The target is a DUF4224 domain-containing protein from Pandoraea, or possibly one domain of it. The site is a short acidic helix with a hydrophobic patch beside it and a loop at its end, and the binder is a nanobody.

Target sequence: MRTFMTPEELAELTGYVRCADQRKWLKKQGWAFEVSRGGRPIVARSYFDARMNRKAVAATSPTHHFDRLHAA

Starting nanobody, numbered sequentially along its chain: EVQLVESGGGLVQAGDSLRLSCTASGRTSSIYRTAWFRQAPGKEREFVSVIGRSLGITDYADSVRGRFSISADSAKNTVYLQMNSLKPEDTAVYYCAVSTDPALPDPPDERRYSHWGQGTQVTVSS

In silico complex, binder last:
Amino acid sequence: MRTFMTPEELAELTGYVRCADQRKWLKKQGWAFEVSRGGRPIVARSYFDARMNRKAVAATSPTHHFDRLHAA
Amino acid sequence: EVQLVESGGGLVQAGDSLRLSCTASGRTSSIYRTAWFRQAPGKEREFVSVIGRSLGITDYADSVRGRFSISADSAKNTVYLQMNSLKPEDTAVYYCAVSTDPALPDPPDERRYSHWGQGTQVTVSS
Repeated sequence: MRTFMTPEELAELTGYVRCADQRKWLKKQGWAFEVSRGGRPIVARSYFDARMNRKAVAATSPTHHFDRLHAA
Repeated sequence: EVQLVESGGGLVQAGDSLRLSCTASGRTSSIYRTAWFRQAPGKEREFVSVIGRSLGITDYADSVRGRFSISADSAKNTVYLQMNSLKPEDTAVYYCAVSTDPALPDPPDERRYSHWGQGTQVTVSS
């Protein structure tokens, strides 16, 4: 298992392919990330897993869902 | 080059459960998201659920949230839609569709799905 999220995983998470759009989305949603020399966001897989686990606990209500790959 | 076959549809009574399957073949490595849509007679096709291939992130239409569950078995190239607590208003033809674009804006836009199955009929009687 890779230490950092892959480009395909970041595209799924953010809904964007372009690095600048991904960084903007990650910042707006409050994700921690570093930036490579080429501008690609670097997100640790363990951090992603931990954050999603925290959101999963909060989303146990049937009326709540993970809010957002809304790329408006 | 990607082909999709839905199965598992049928006639059930309100309150019953049903599981739909969508099996992909061909160039399946290009698939990034698999979604279910449905179309009731006289209505526009509507989004039901989606699952991302890389992270397994899911989303659901509000009308089915809490009753339907989407999952995937990557070894079988198959995506499932578990439909519980079925209601007559769930009666529709259910289509699976895939996107080969890693980015998919929300709300789900059916125009972003490049390959579609033939559909499977689900009929829920009261």

All structures and outcomes here are computed, and none is measured.

At the start, the nanobody's CDR2 loop offers backbone hydrogen bonds to the target's Glu12, while its Leu55 lies against the target's Met5, Glu9, Glu12, Leu13 and Phe48. Tyr32 in CDR1 meets the target's Glu8, and Ala103 in CDR3 meets the target's Tyr16. Each mutant is compared with the parent, the best design so far, and every swap is in the nanobody.

What do P105L and D106Y do in CDR3? They are predicted to diminish binding. Neither original residue has a lasting target contact. Leu105 now reaches the target's Gly15 and Tyr16, Tyr106 finds no steady partner, and the nanobody shifts. Losing proline's rigidity may cost more than the new contact earns.

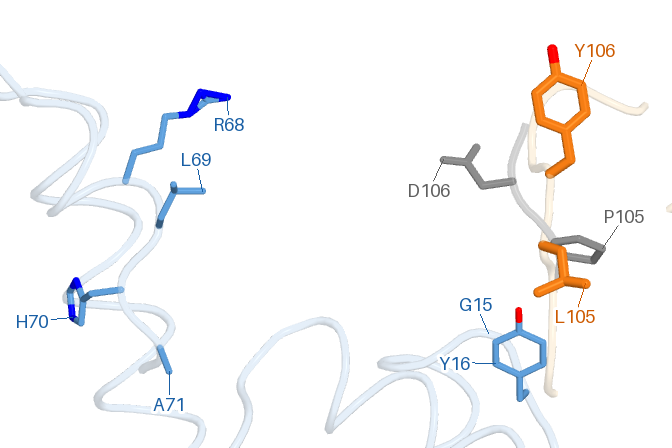
P105L and D106Y near the target's Gly15, Tyr16 and Arg68, with old side chains gray, new ones orange and target residues blue. Only one of the repeated predictions is pictured each time, with dashes for its possible hydrogen bonds; a bond that most other predictions lack is treated as absent in the text.

How does R33H in CDR1 fare? It outperforms the parent in silico and takes its place. Arg33 hydrogen-bonds to the backbone of the target's Glu12, which His33 only grazes. The nanobody resettles: its Arg53 loses a backbone bond to Glu12, but Pro102 gains one, and both Pro102 and Ala103 meet the target's Ala11. The shorter side chain probably lets CDR3 move closer.

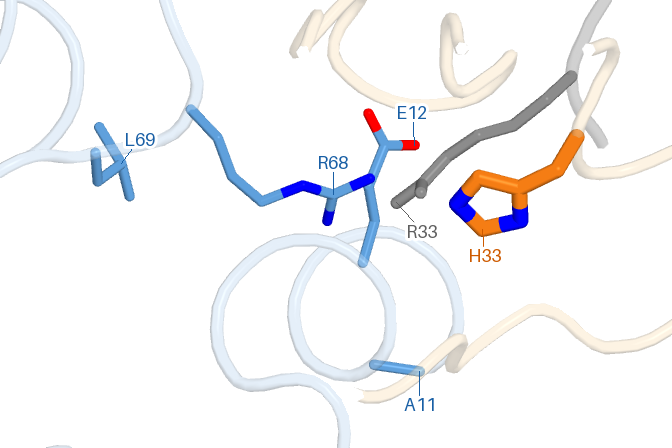
R33H beside the target's Ala11 and Glu12.

What about S54R with A103V? The pair is predicted to be severely damaging. In the parent, Ser54 rests against the target's Glu8 and Glu9, and Ala103 against its Ala11, Gly15 and Tyr16. The mutant has no reliable placement on the target. Either larger side chain could crowd the interface, however appealing arginine looks beside glutamates.

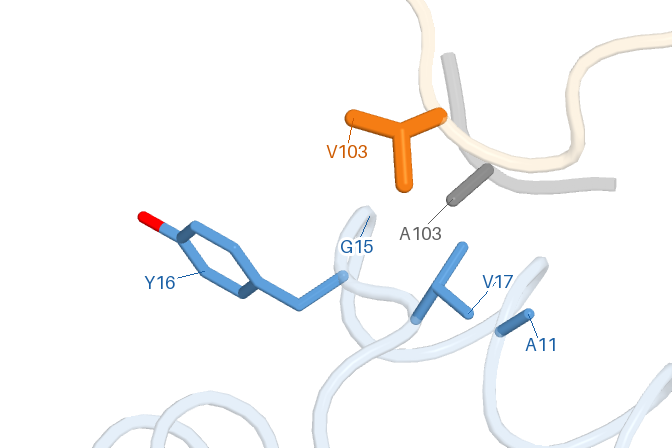
A103V laid onto the parent's pose, near the target's Ala11, Gly15 and Tyr16.

And V50N in CDR2 with L104F in CDR3? This mutant scores above the parent and is carried forward. Position 50 has no steady contact either way. Where Leu104 only brushes the target's Gly15 and Arg68, Phe104 lies against Glu12 and Arg68 and makes a backbone-to-backbone hydrogen bond with Ala11. The nanobody's His33 also closes on Glu12, while Ala103 leaves Ala11. The broad ring plausibly seats CDR3 better, though Asn50 may contribute indirectly.

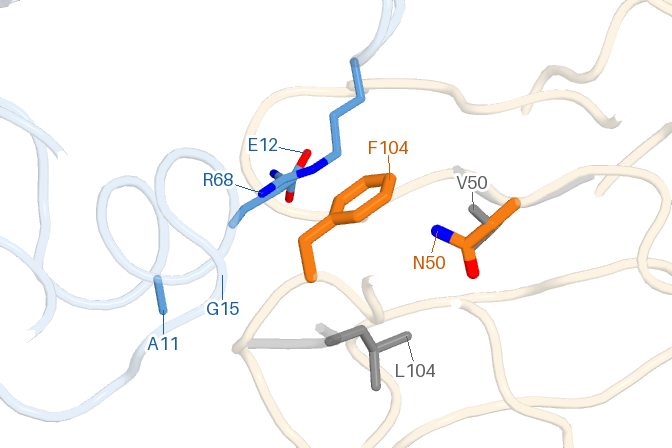
L104F and V50N, with the target's Ala11, Glu12 and Arg68.

How does CDR2 respond to G52L with S54R? The calculation strongly disfavors them, and no dependable complex emerges. The parent's Gly52 sits just within reach of the target's Glu12, and Ser54 bonds to that glutamate through its backbone. A leucine may not fit there, but Arg54 is again a suspect.

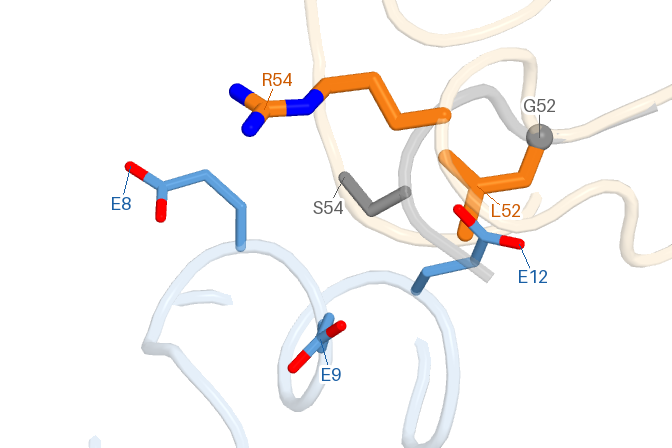
S54R and G52L laid onto the parent's pose, beside the target's Glu8, Glu9 and Glu12.

What happens with Y32H and S54L? The mutant underperforms in silico. Like the tyrosine, His32 touches the target's Glu8. Leu54 keeps the serine's contacts and adds packing against Glu12, but the nanobody's Ile57 loses both its packing and its backbone bond there. The loop's grip seems to loosen, and either swap could be responsible.

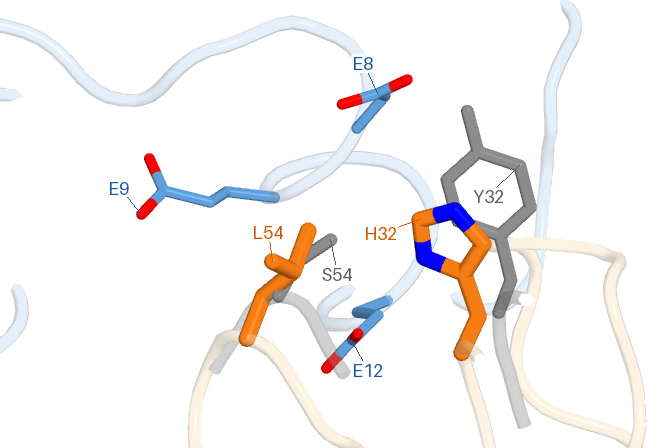
S54L and Y32H beside the target's Glu8, Glu9 and Glu12.

What comes of P102N and A103R in CDR3? They are predicted to diminish binding sharply. Asn102 keeps the target's Ala11 but gives up the proline's contact with Glu8 and backbone bond with Glu12. Arg103 trades Gly15 and Tyr16 for Val17. The nanobody moves and Phe104 loses its bond to Ala11, suggesting that CDR3 slips off its seat.

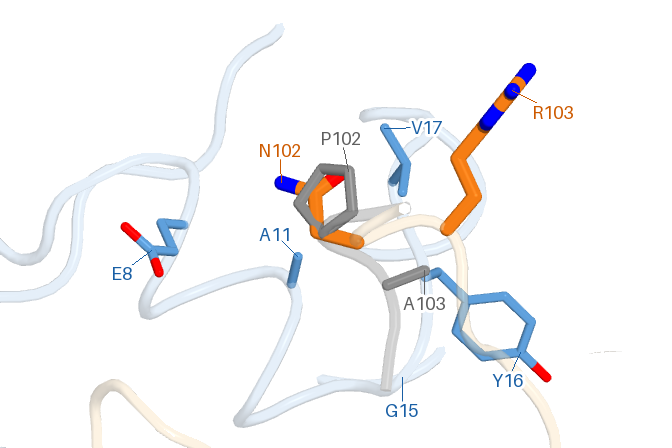
P102N and A103R near the target's Glu8, Ala11, Tyr16 and Val17.

What if G56K, I57T and T58Y are made together in CDR2? The mutant scores far below the parent, with no trustworthy pose. The parent's Gly56 and Ile57 bond through their backbones to the target's Glu12, Ile57 also touches Leu13 and Arg68, and Thr58 hydrogen-bonds to the backbone of Phe66 and Arg68. Losing a flexible glycine or a hydrophobic side chain could unsettle this stretch, but no swap is isolated.

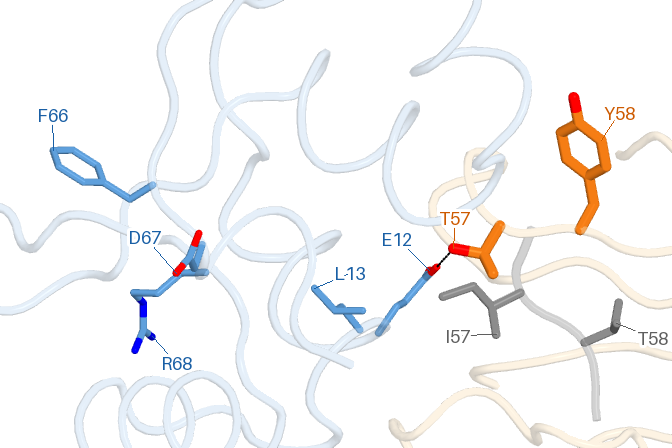
I57T and T58Y with the target's Glu12, Leu13, Phe66 and Arg68.

How do L55I, T58H and F104Y compare? They are heavily disfavored by the calculation, which cannot place the mutant with confidence. Isoleucine branches closer to the backbone than Leu55 and may suit the target's Met5, Leu13 and Phe48 less well. His58 removes the threonine hydroxyl near the target's Phe66, and Tyr104 adds a hydroxyl to the ring beside Glu12. Any of these could matter.

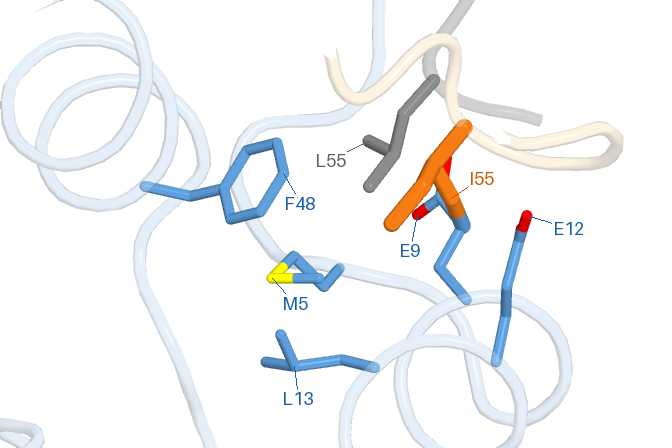
L55I among the target's Met5, Glu9, Glu12, Leu13 and Phe48.

What about P102V with F104A? The prediction is a large loss of binding. Val102 retains only the target's Ala11, while Ala104 merely skims Ala11, Glu12 and Gly15. The backbone bonds from both positions disappear and the nanobody shifts. Those bonds apparently depend on side chains that hold the loop in place.

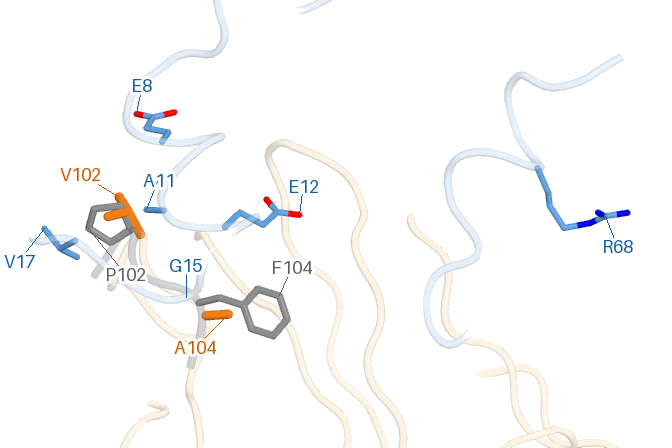
P102V and F104A near the target's Glu8, Ala11, Glu12 and Gly15.

Where do R53K, S54I and I57L in CDR2 lead? They are predicted to boost binding, and this mutant becomes the parent. Lys53 only grazes the target's Glu12, to which Arg53 has regained a backbone bond in the outgoing parent. Ile54 preserves the serine's contacts, and Leu57 keeps Glu12 and Leu13 while exchanging Arg68 for Met52. The nanobody's Tyr32 gains a hydrogen bond to Glu8. A better hydrophobic fit is plausible, though the credit belongs to the set.

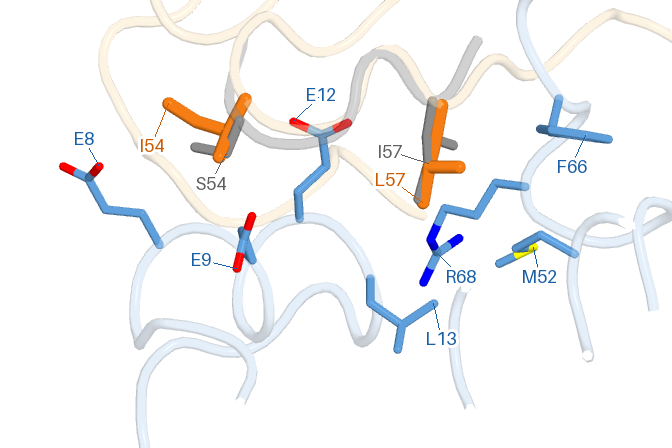
I57L and S54I with the target's Glu8, Glu9, Glu12, Leu13 and Met52.

What does P102L do by itself? It falls far below the parent in silico. Leu102 adds the target's Glu8 to the proline's contact with Ala11, but the nanobody shifts and its Tyr32 loses Glu8 entirely. Lys53 and Ile54 gain contact with Glu12 as Leu57 loses its packing there. With the asparagine and valine mutants, this suggests that proline's compact, rigid ring matters.

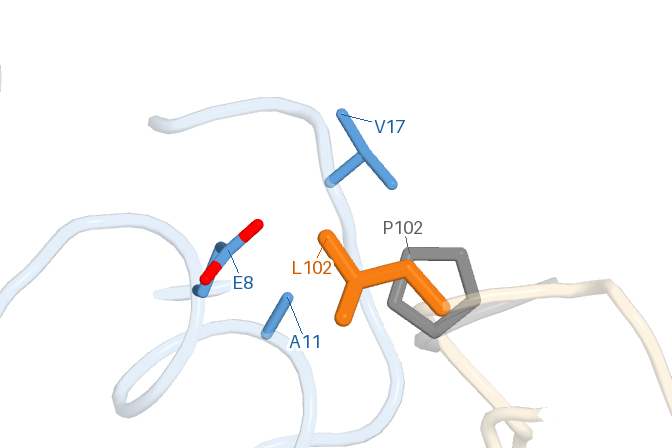
P102L near the target's Glu8, Ala11 and Val17.

And D106L alone? It is predicted to be highly damaging. Asp106 has no steady target contact, whereas Leu106 reaches the target's Arg68 and Leu69, and Leu57 picks up Phe66. However, the nanobody's Phe104 loses its bond to Ala11 and its packing against Glu12. The aspartate may help shape CDR3, which would also fit the earlier tyrosine mutant.

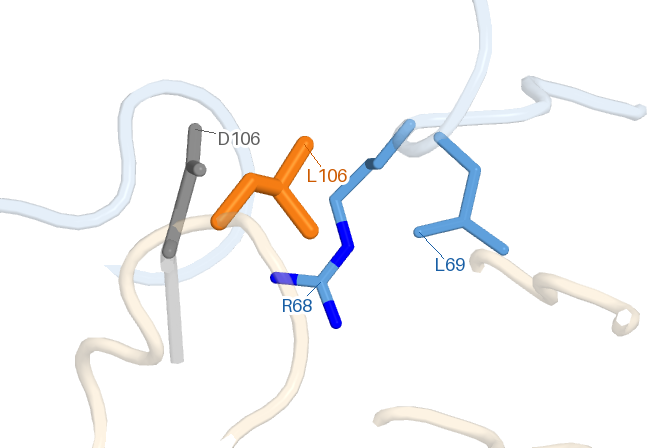
D106L beside the target's Arg68 and Leu69.

How does G52P affect CDR2? The calculation strongly disfavors it and finds no convincing pose. Although Gly52 hardly contacts the target's Glu12, the loop probably needs its small size or backbone freedom to curl around that glutamate.

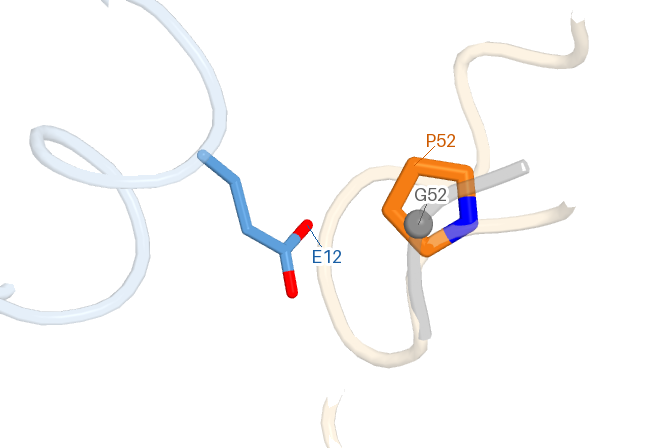
G52P next to the target's Glu12.

What about Y32R in CDR1? It scores well below the parent, by a large margin. Arg32 stays against the target's Glu8 and replaces the tyrosine's hydrogen bond with a salt bridge, yet the nanobody's Phe104 loses its bond to Ala11. The local contacts do not explain so large a drop.

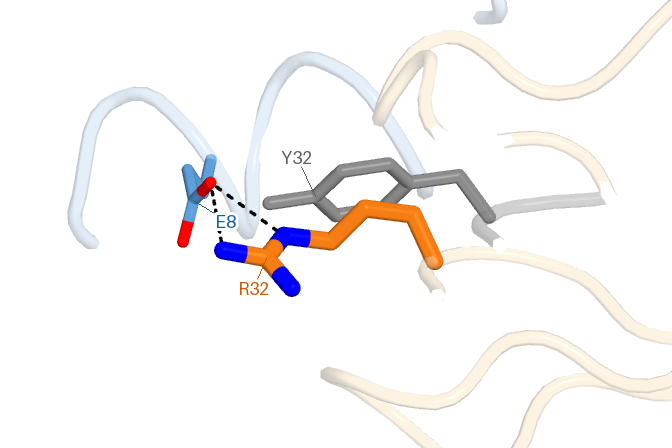
Y32R beside the target's Glu8.

What do G52I and F104L do together? They are predicted to weaken binding greatly, leaving no reliable pose. Ile52 adds bulk near the target's Glu12, while Leu104 removes the ring that rests on it. Earlier designs dock with Leu104, and every replacement of Gly52 loses the pose, so Ile52 is the likelier cause.

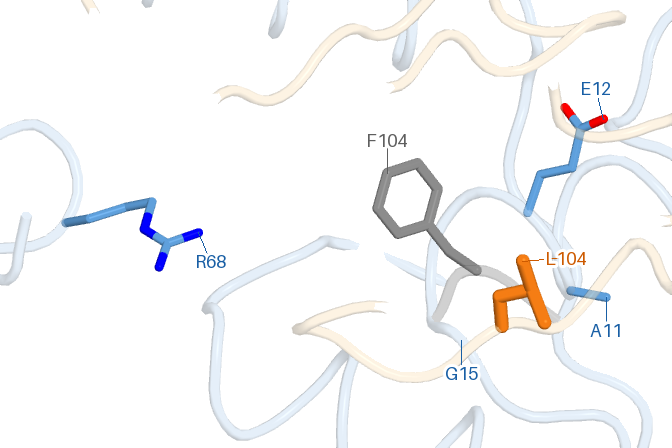
F104L with the target's Ala11, Glu12, Gly15 and Arg68.

The best design carries R33H, V50N, R53K, S54I, I57L and L104F. It far outperforms the starting nanobody in silico, and its predicted interface is confident.

Final sequence: EVQLVESGGGLVQAGDSLRLSCTASGRTSSIYHTAWFRQAPGKEREFVSNIGKILGLTDYADSVRGRFSISADSAKNTVYLQMNSLKPEDTAVYYCAVSTDPAFPDPPDERRYSHWGQGTQVTVSS

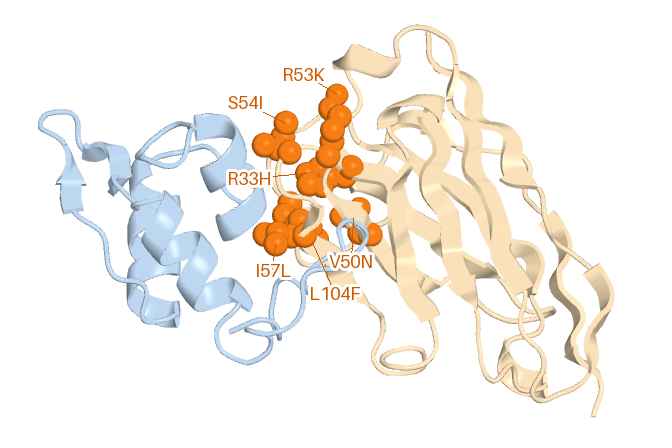
The final complex, with the target pale blue, the nanobody pale orange and side chains that differ from the start as orange spheres.

The predictions favor a binder built around the target's Glu12, with the backbone of nanobody positions 54 to 57 hydrogen-bonding to it and glycine kept at 52. Hydrophobic side chains complete that loop: Ile54 against the target's Glu8 and Glu9, Leu55 against Met5, Leu13 and Phe48, and Leu57 against Leu13 and Met52. In CDR1, they favor tyrosine at 32 to meet Glu8, and histidine over arginine at 33. In CDR3, they favor a rigid Pro102 on the target's Ala11, a small Ala103 by Gly15 and Tyr16, and Phe104 resting on Glu12 with its backbone bonded to Ala11.

They disfavor replacing the nanobody's Gly52, Pro102 or Asp106, and adding arginine simply because the helix is acidic. New contacts at the edge of the site are not predicted to pay when they loosen the hold on the target's Glu8, Ala11 or Glu12.